# Design review: a minibinder against a Hymenobacter YozE SAM-like domain-containing protein

Target sequence: MPQGALGDIAFTTYLYYREARKVEATPADFAAWLATLPASRRAHAESRGLASARAIPDFKRFLLEKRGHSLVDFLAARLSPSVLEFWQALPDEDE

Starting binder, 63 residues: STRLERRFRRVLREDYGMSPAQIDELISAIKSDGSPISDFIEFLADFAPSKRIARKLRRILAQ

Structure prediction before any mutation:
Amino acid sequence: MPQGALGDIAFTTYLYYREARKVEATPADFAAWLATLPASRRAHAESRGLASARAIPDFKRFLLEKRGHSLVDFLAARLSPSVLEFWQALPDEDE
Amino acid sequence: STRLERRFRRVLREDYGMSPAQIDELISAIKSDGSPISDFIEFLADFAPSKRIARKLRRILAQ
């Protein structure tokens, strides 16, 4: 593991989070995001509404990716090649 | 709140290997944005480098 890699990842994740907060979400965005959720989560997310959803990390990521700001590209622009390679070798979800 | 922040700082130090100066910079940036620190912790858990770290982040959110 490259020295300081985890700290770099944490701070870069914050920068991505901050960019996500700048994106204005539309009702169409919210509907499209709801459609990506499993049925078990959809009703709850829908009941909270668009305004509440703007705080949800999954929705923020969805918004950025829909506008062409993929997480991988964002990380590649800001992380060293060795840190990026380390991050990309991690399991998709938690493995 | 103050308890959540202390627990988050501990995770950043112990599991992310961040120096006190790096931790202060991150926390200060989050506070200056005006968003709840809990929102960022939840976001960060989705990108945690291991299951163990993700669980720690989610656990401090749950108290």

The target is a YozE SAM-like domain-containing protein from Hymenobacter, or possibly one domain of it. The site centres on a target helix carrying Phe11, Thr13, Tyr14 and Tyr17, with Arg18 and Arg21 toward its end. It extends across Pro57, Asp58, Lys60 and Arg61 to the target's acidic C-terminal tail. The binder meets this surface mainly with its second and third helices.

Computation, rather than experiment, lies behind every structure and binding outcome described here. Each candidate is made from the best design so far, the incumbent, and compared with it.

## Helix 2 and the target's aromatic face

The first candidate carries A29L. Binder Ala29, in helix 2, rests against target Tyr14 and makes a backbone hydrogen bond to it. The predicted interaction keeps about the strength of the incumbent, so the starting design stays. Leu29 preserves both contacts and reaches target Phe11, while binder Asp33 trades its contact with target Arg18 for a salt bridge to Arg21. These changes bring no evident net benefit.

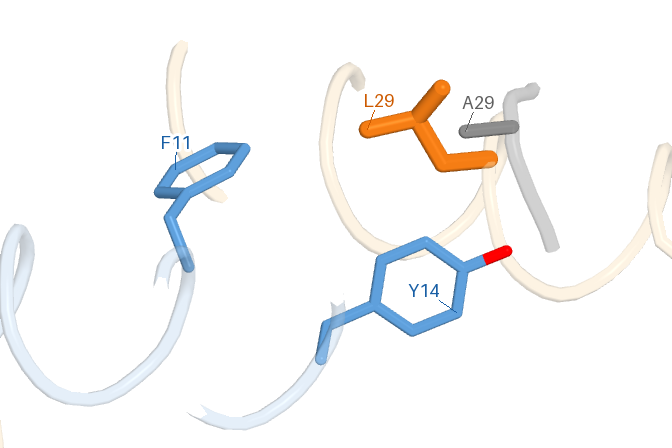
A29L, with the old side chain in gray, the new one in orange, and target Phe11 and Tyr14 in blue. These views use one predicted model apiece and draw its polar contacts as dashes; the text goes by what most predictions agree on, which may be fewer bonds.

Q22E changes a helix 2 glutamine that has no consistent contact with the target. With Q22E in place, the binder is predicted to match the incumbent. Glu22 only grazes target Phe11, probably too peripheral a position for the new charge to matter.

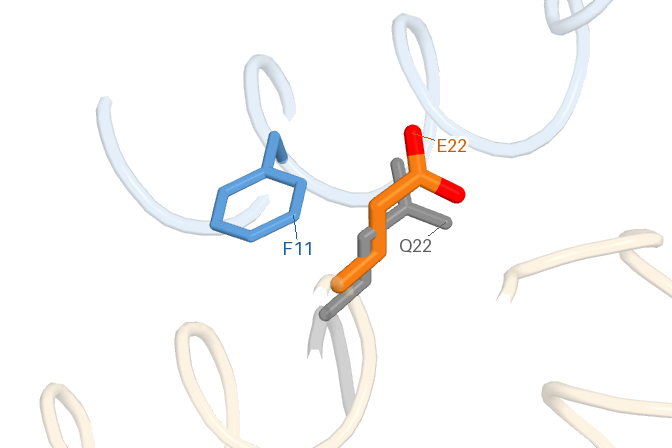
Q22E beside target Phe11.

F40W enlarges a helix 3 residue that sits against target Thr13, Tyr14 and Tyr17. In this variant, the modelled association is far weaker than in the incumbent. No reliable bound arrangement emerges, so there are no new contacts to interpret. A plausible explanation is that the space between the tyrosines accepts a phenyl ring but not the larger indole.

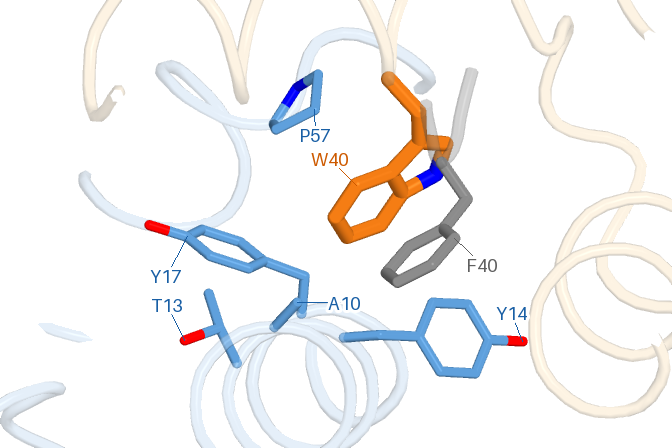
F40W with target Ala10, Thr13, Tyr14, Tyr17 and Pro57.

Consider I30L, at a helix 2 isoleucine that touches target Tyr14. Relative to the incumbent, predicted affinity is neither raised nor lowered. Leu30 makes the same contact, suggesting that either branching pattern supplies the hydrophobic surface needed here.

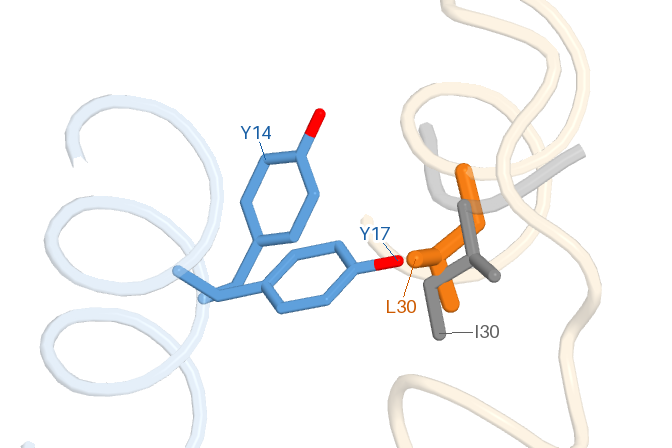
I30L with target Tyr14 and Tyr17.

## The end of helix 2 and the surrounding packing

D33Q replaces the binder aspartate at the end of helix 2. Asp33 hydrogen bonds to target Tyr14, lies against Arg18 and makes a backbone hydrogen bond to Arg21. The substitution reduces predicted affinity. Gln33 touches target Leu15 instead of those partners, and binder Ser35 loses contact with target Arg21. The longer, neutral side chain seems unable to reproduce the aspartate's polar interactions.

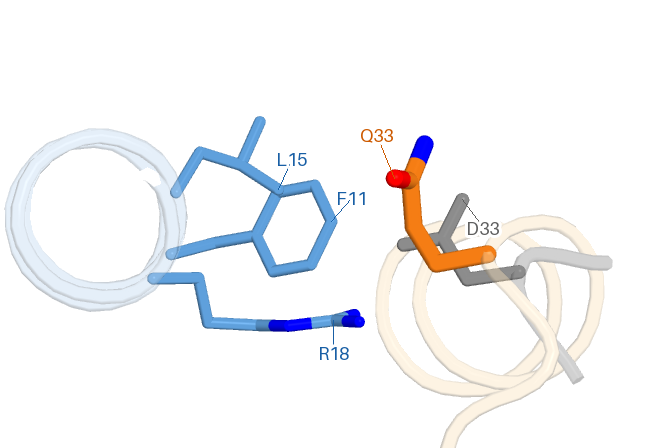
D33Q, with the old binder laid onto the new pose and target Phe11, Leu15 and Arg18 drawn.

F43Y adds a hydroxyl to a helix 3 ring surrounded by target Thr13, Tyr16, Tyr17, Pro57 and Lys60. The computed outcome for engagement of the target is a loss. Tyr43 keeps Thr13, Tyr16 and Tyr17 but gives up Pro57 and Lys60, and the hydrogen bond from binder Ser35 to target Tyr17 disappears. A hydroxyl needs both room and a polar partner, which this pocket may not provide.

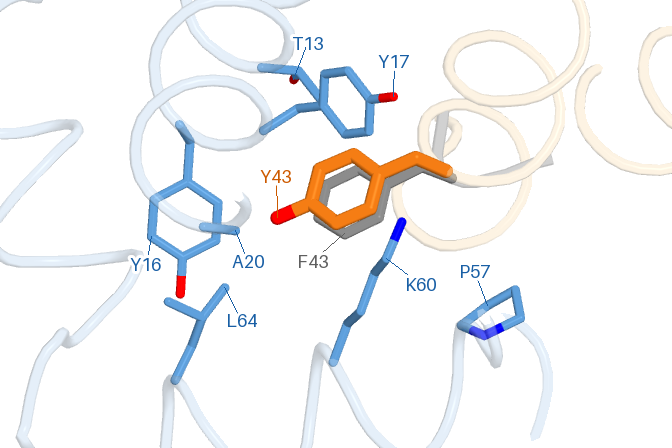
F43Y among target Thr13, Tyr16, Tyr17, Ala20, Pro57, Lys60 and Leu64.

E25R reverses the charge of a helix 2 residue that leans on target Phe11. The variant's predicted interaction is about as strong as the incumbent's. Arg25 only brushes Phe11, which suggests that neither the original contact nor the negative charge contributes much.

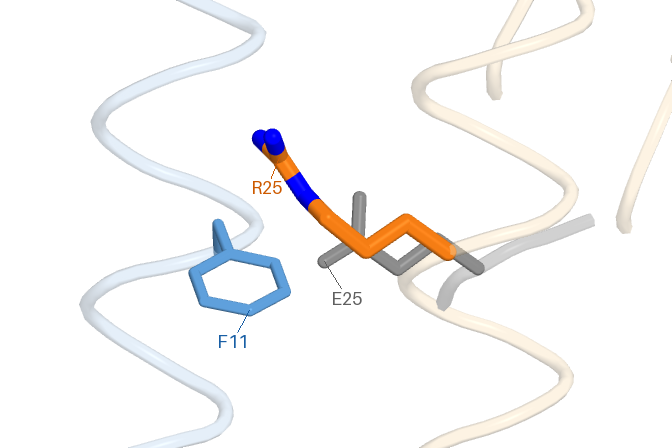
E25R beside target Phe11.

D33S shortens the binder aspartate that engages target Tyr14, Arg18 and Arg21. With D33S in place, the binder is expected to underperform the incumbent. Ser33 hydrogen bonds to Arg18, including through the backbone, and the binder shifts on the target. New interactions appear, among them a hydrogen bond from binder Ser35 to target Tyr14 and a salt bridge from binder Asp39 to target Arg21. However, binder Tyr16 loses its backbone hydrogen bond with target Gly7 and its contact with Ala10. The rearrangement apparently costs more than it recovers.

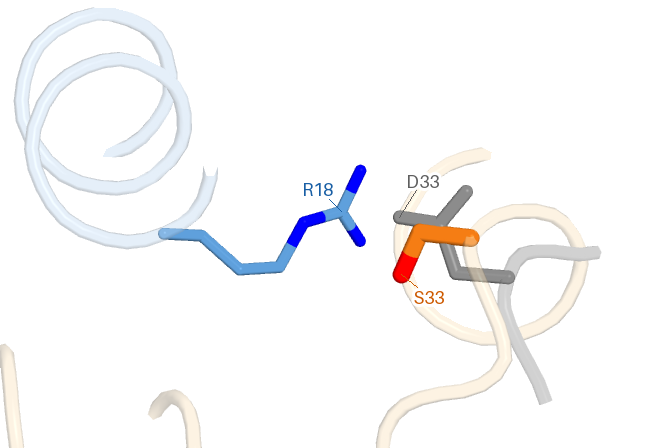
D33S, with the old binder laid onto the new pose and target Arg18 drawn.

D33N keeps the shape of that same aspartate, beside target Tyr14, Arg18 and Arg21, but makes it a neutral amide. In this variant, predicted binding is far weaker than in the incumbent, and the binder cannot be placed with confidence. Glutamine, serine and asparagine all remove a negative charge next to the target's arginines, so the carboxylate is probably what matters. The contacts do not explain why the closest mimic fares worst.

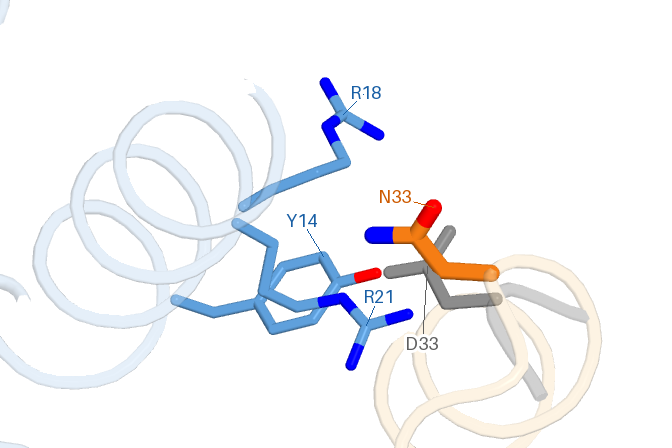
D33N laid onto the earlier design's pose, with target Tyr14, Arg18 and Arg21.

Consider F43L, which puts an aliphatic side chain in place of the binder ring spanning target Thr13, Tyr16, Tyr17, Pro57 and Lys60. Relative to the incumbent, computed affinity is lowered. Leu43 no longer reaches Tyr16 or Lys60. Binder Phe40 also loses target Thr13 and Tyr17, and binder Ser35 loses target Arg21. Together with F43Y, this points to a pocket that suits an unsubstituted phenyl ring, whose fit may also support the neighbouring contacts.

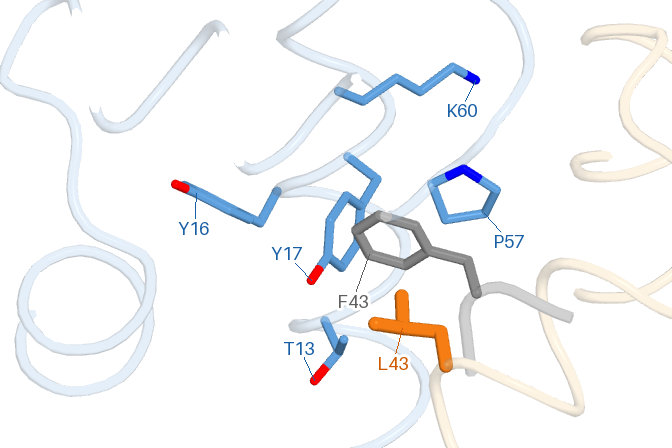
F43L with target Thr13, Tyr16, Tyr17, Pro57 and Lys60.

E25K puts lysine in place of the binder glutamate lying against target Phe11. The substitution is neutral with respect to predicted affinity. Lys25 maintains the Phe11 contact, presumably through its methylene groups. With glutamate, arginine and lysine performing alike, this position shows no apparent charge preference.

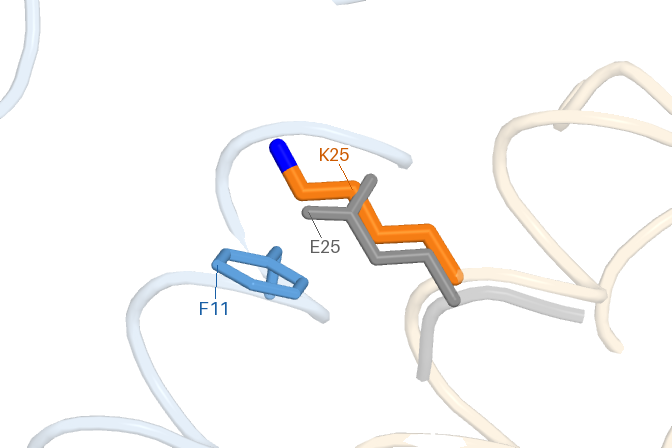
E25K beside target Phe11.

## Helix 3 along target Pro57 and Thr13

E42S trims a helix 3 glutamate that rests on target Pro57. The modelled outcome for engagement of the target is essentially no change. Ser42 scarcely reaches the proline, so the longer side chain's contact appears dispensable.

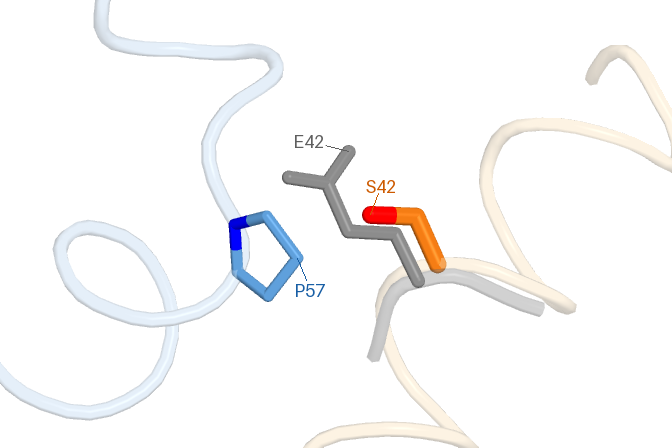
E42S beside target Pro57.

E42P replaces the same glutamate, next to target Pro57, with proline. The predicted interaction keeps the incumbent's strength, and Pro42 contacts Pro57. Proline often disrupts helices, but may be tolerated here because it lies early in helix 3. The starting design is still the incumbent.

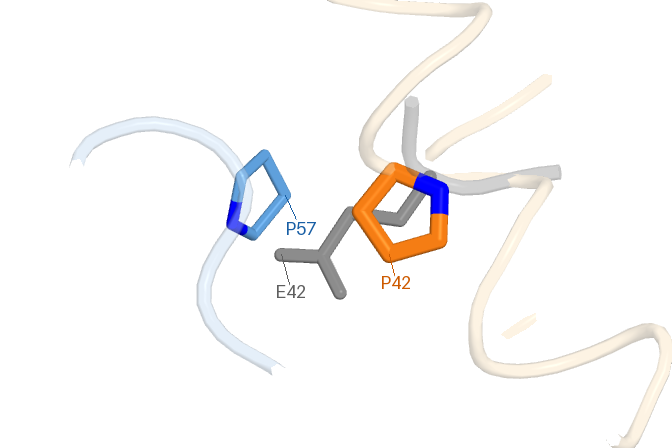
E42P beside target Pro57.

D46F changes a helix 3 aspartate that makes only glancing contact with target Pro57. With D46F in place, the binder is predicted to outbind the incumbent by a large margin, and this candidate replaces it. Phe46 lies against target Pro57 and Asp58. The gain probably reflects both fuller packing and the removal of a negative charge near Asp58.

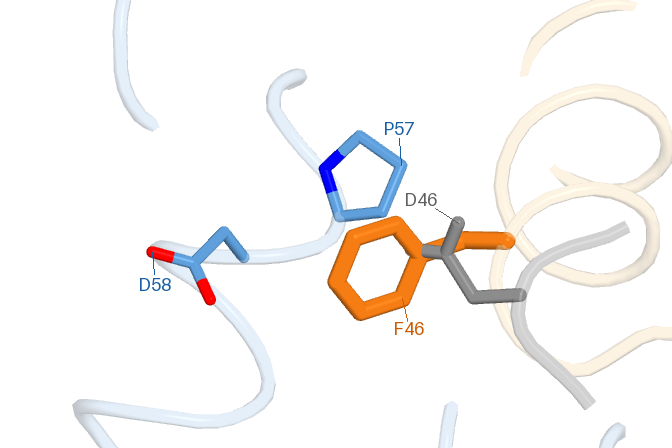
D46F with target Pro57 and Asp58.

F46K exchanges that new phenylalanine, which covers target Pro57 and Asp58, for lysine. In this variant, predicted binding is stronger than in the incumbent, and Lys46 is carried forward. It retains the Pro57 contact and forms salt bridges with target Asp58 and Asp94, while binder Phe47 gains a backbone hydrogen bond to target Trp87. Lysine seems to suit both features of this patch, offering a hydrocarbon stem to the proline and a positive tip to the carboxylates.

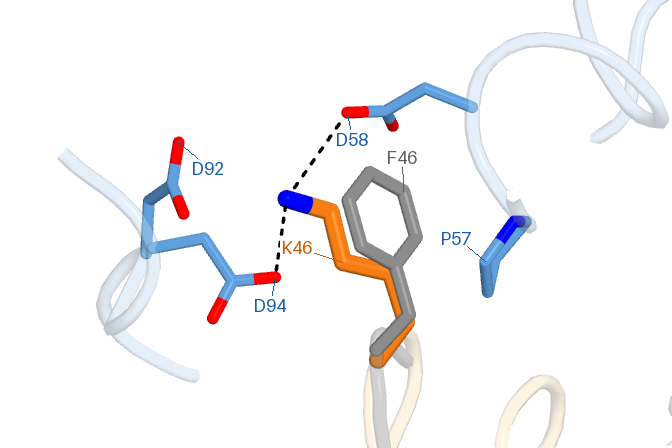
F46K with target Pro57, Asp58, Asp92 and Asp94.

Consider L44A, which shortens a helix 3 leucine in contact with target Thr13. Relative to the Lys46 incumbent, predicted affinity is lowered, and the substitution is not kept. Ala44 hardly meets Thr13. The backbone hydrogen bonds from binder Tyr16 to target Gly7 and from binder Phe47 to target Trp87 are lost, although binder Met18 and Gln22 now touch target Phe11. Such scattered changes suggest that the leucine helps seat the binder as a whole.

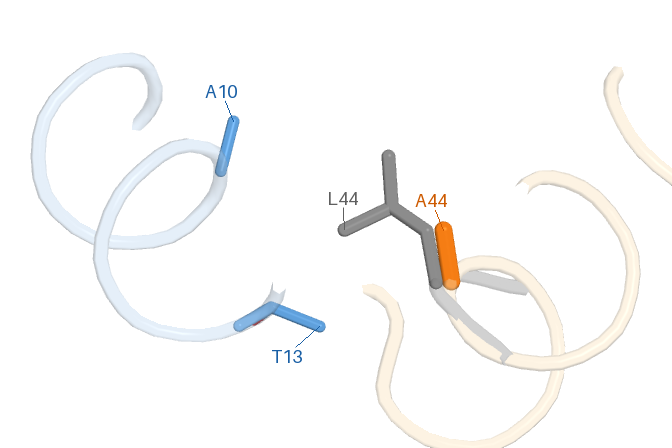
L44A with target Ala10 and Thr13.

## The whole interface

The best design differs from the start only by D46K, reached by way of phenylalanine. It is predicted to bind far better than the starting design, and its interface is modelled with confidence.

Final binder: STRLERRFRRVLREDYGMSPAQIDELISAIKSDGSPISDFIEFLAKFAPSKRIARKLRRILAQ

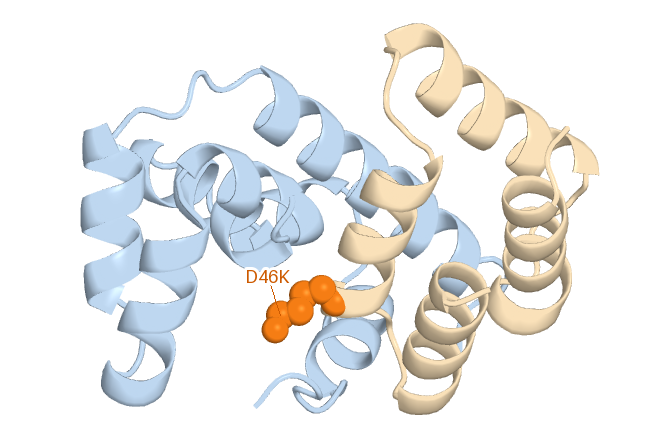
The final complex, with the target in pale blue, the binder in pale orange and the D46K side chain as orange spheres.

The predictions favor a closely fitted hydrophobic centre on binder helix 3: Phe40 against target Thr13, Tyr14 and Tyr17, Phe43 reaching from that target helix to Pro57 and Lys60, and a leucine-sized residue at 44 over target Thr13. They also favor complementary charges on either side, with binder Asp33 near target Tyr14, Arg18 and Arg21, and binder Lys46 lying on target Pro57 and pairing with Asp58 and Asp94. Binder Tyr16, Ser35, Asp39, Phe47 and Arg58 also make contacts in the final model, but no substitution tests them.

Binder positions 22, 25, 29, 30 and 42 accept the substitutions tried without predicted benefit. The choices to avoid, according to the predictions, are tryptophan at 40, tyrosine or leucine at 43, alanine at 44, a neutral replacement for the aspartate at 33, and an aspartate at 46 facing the target's acidic patch.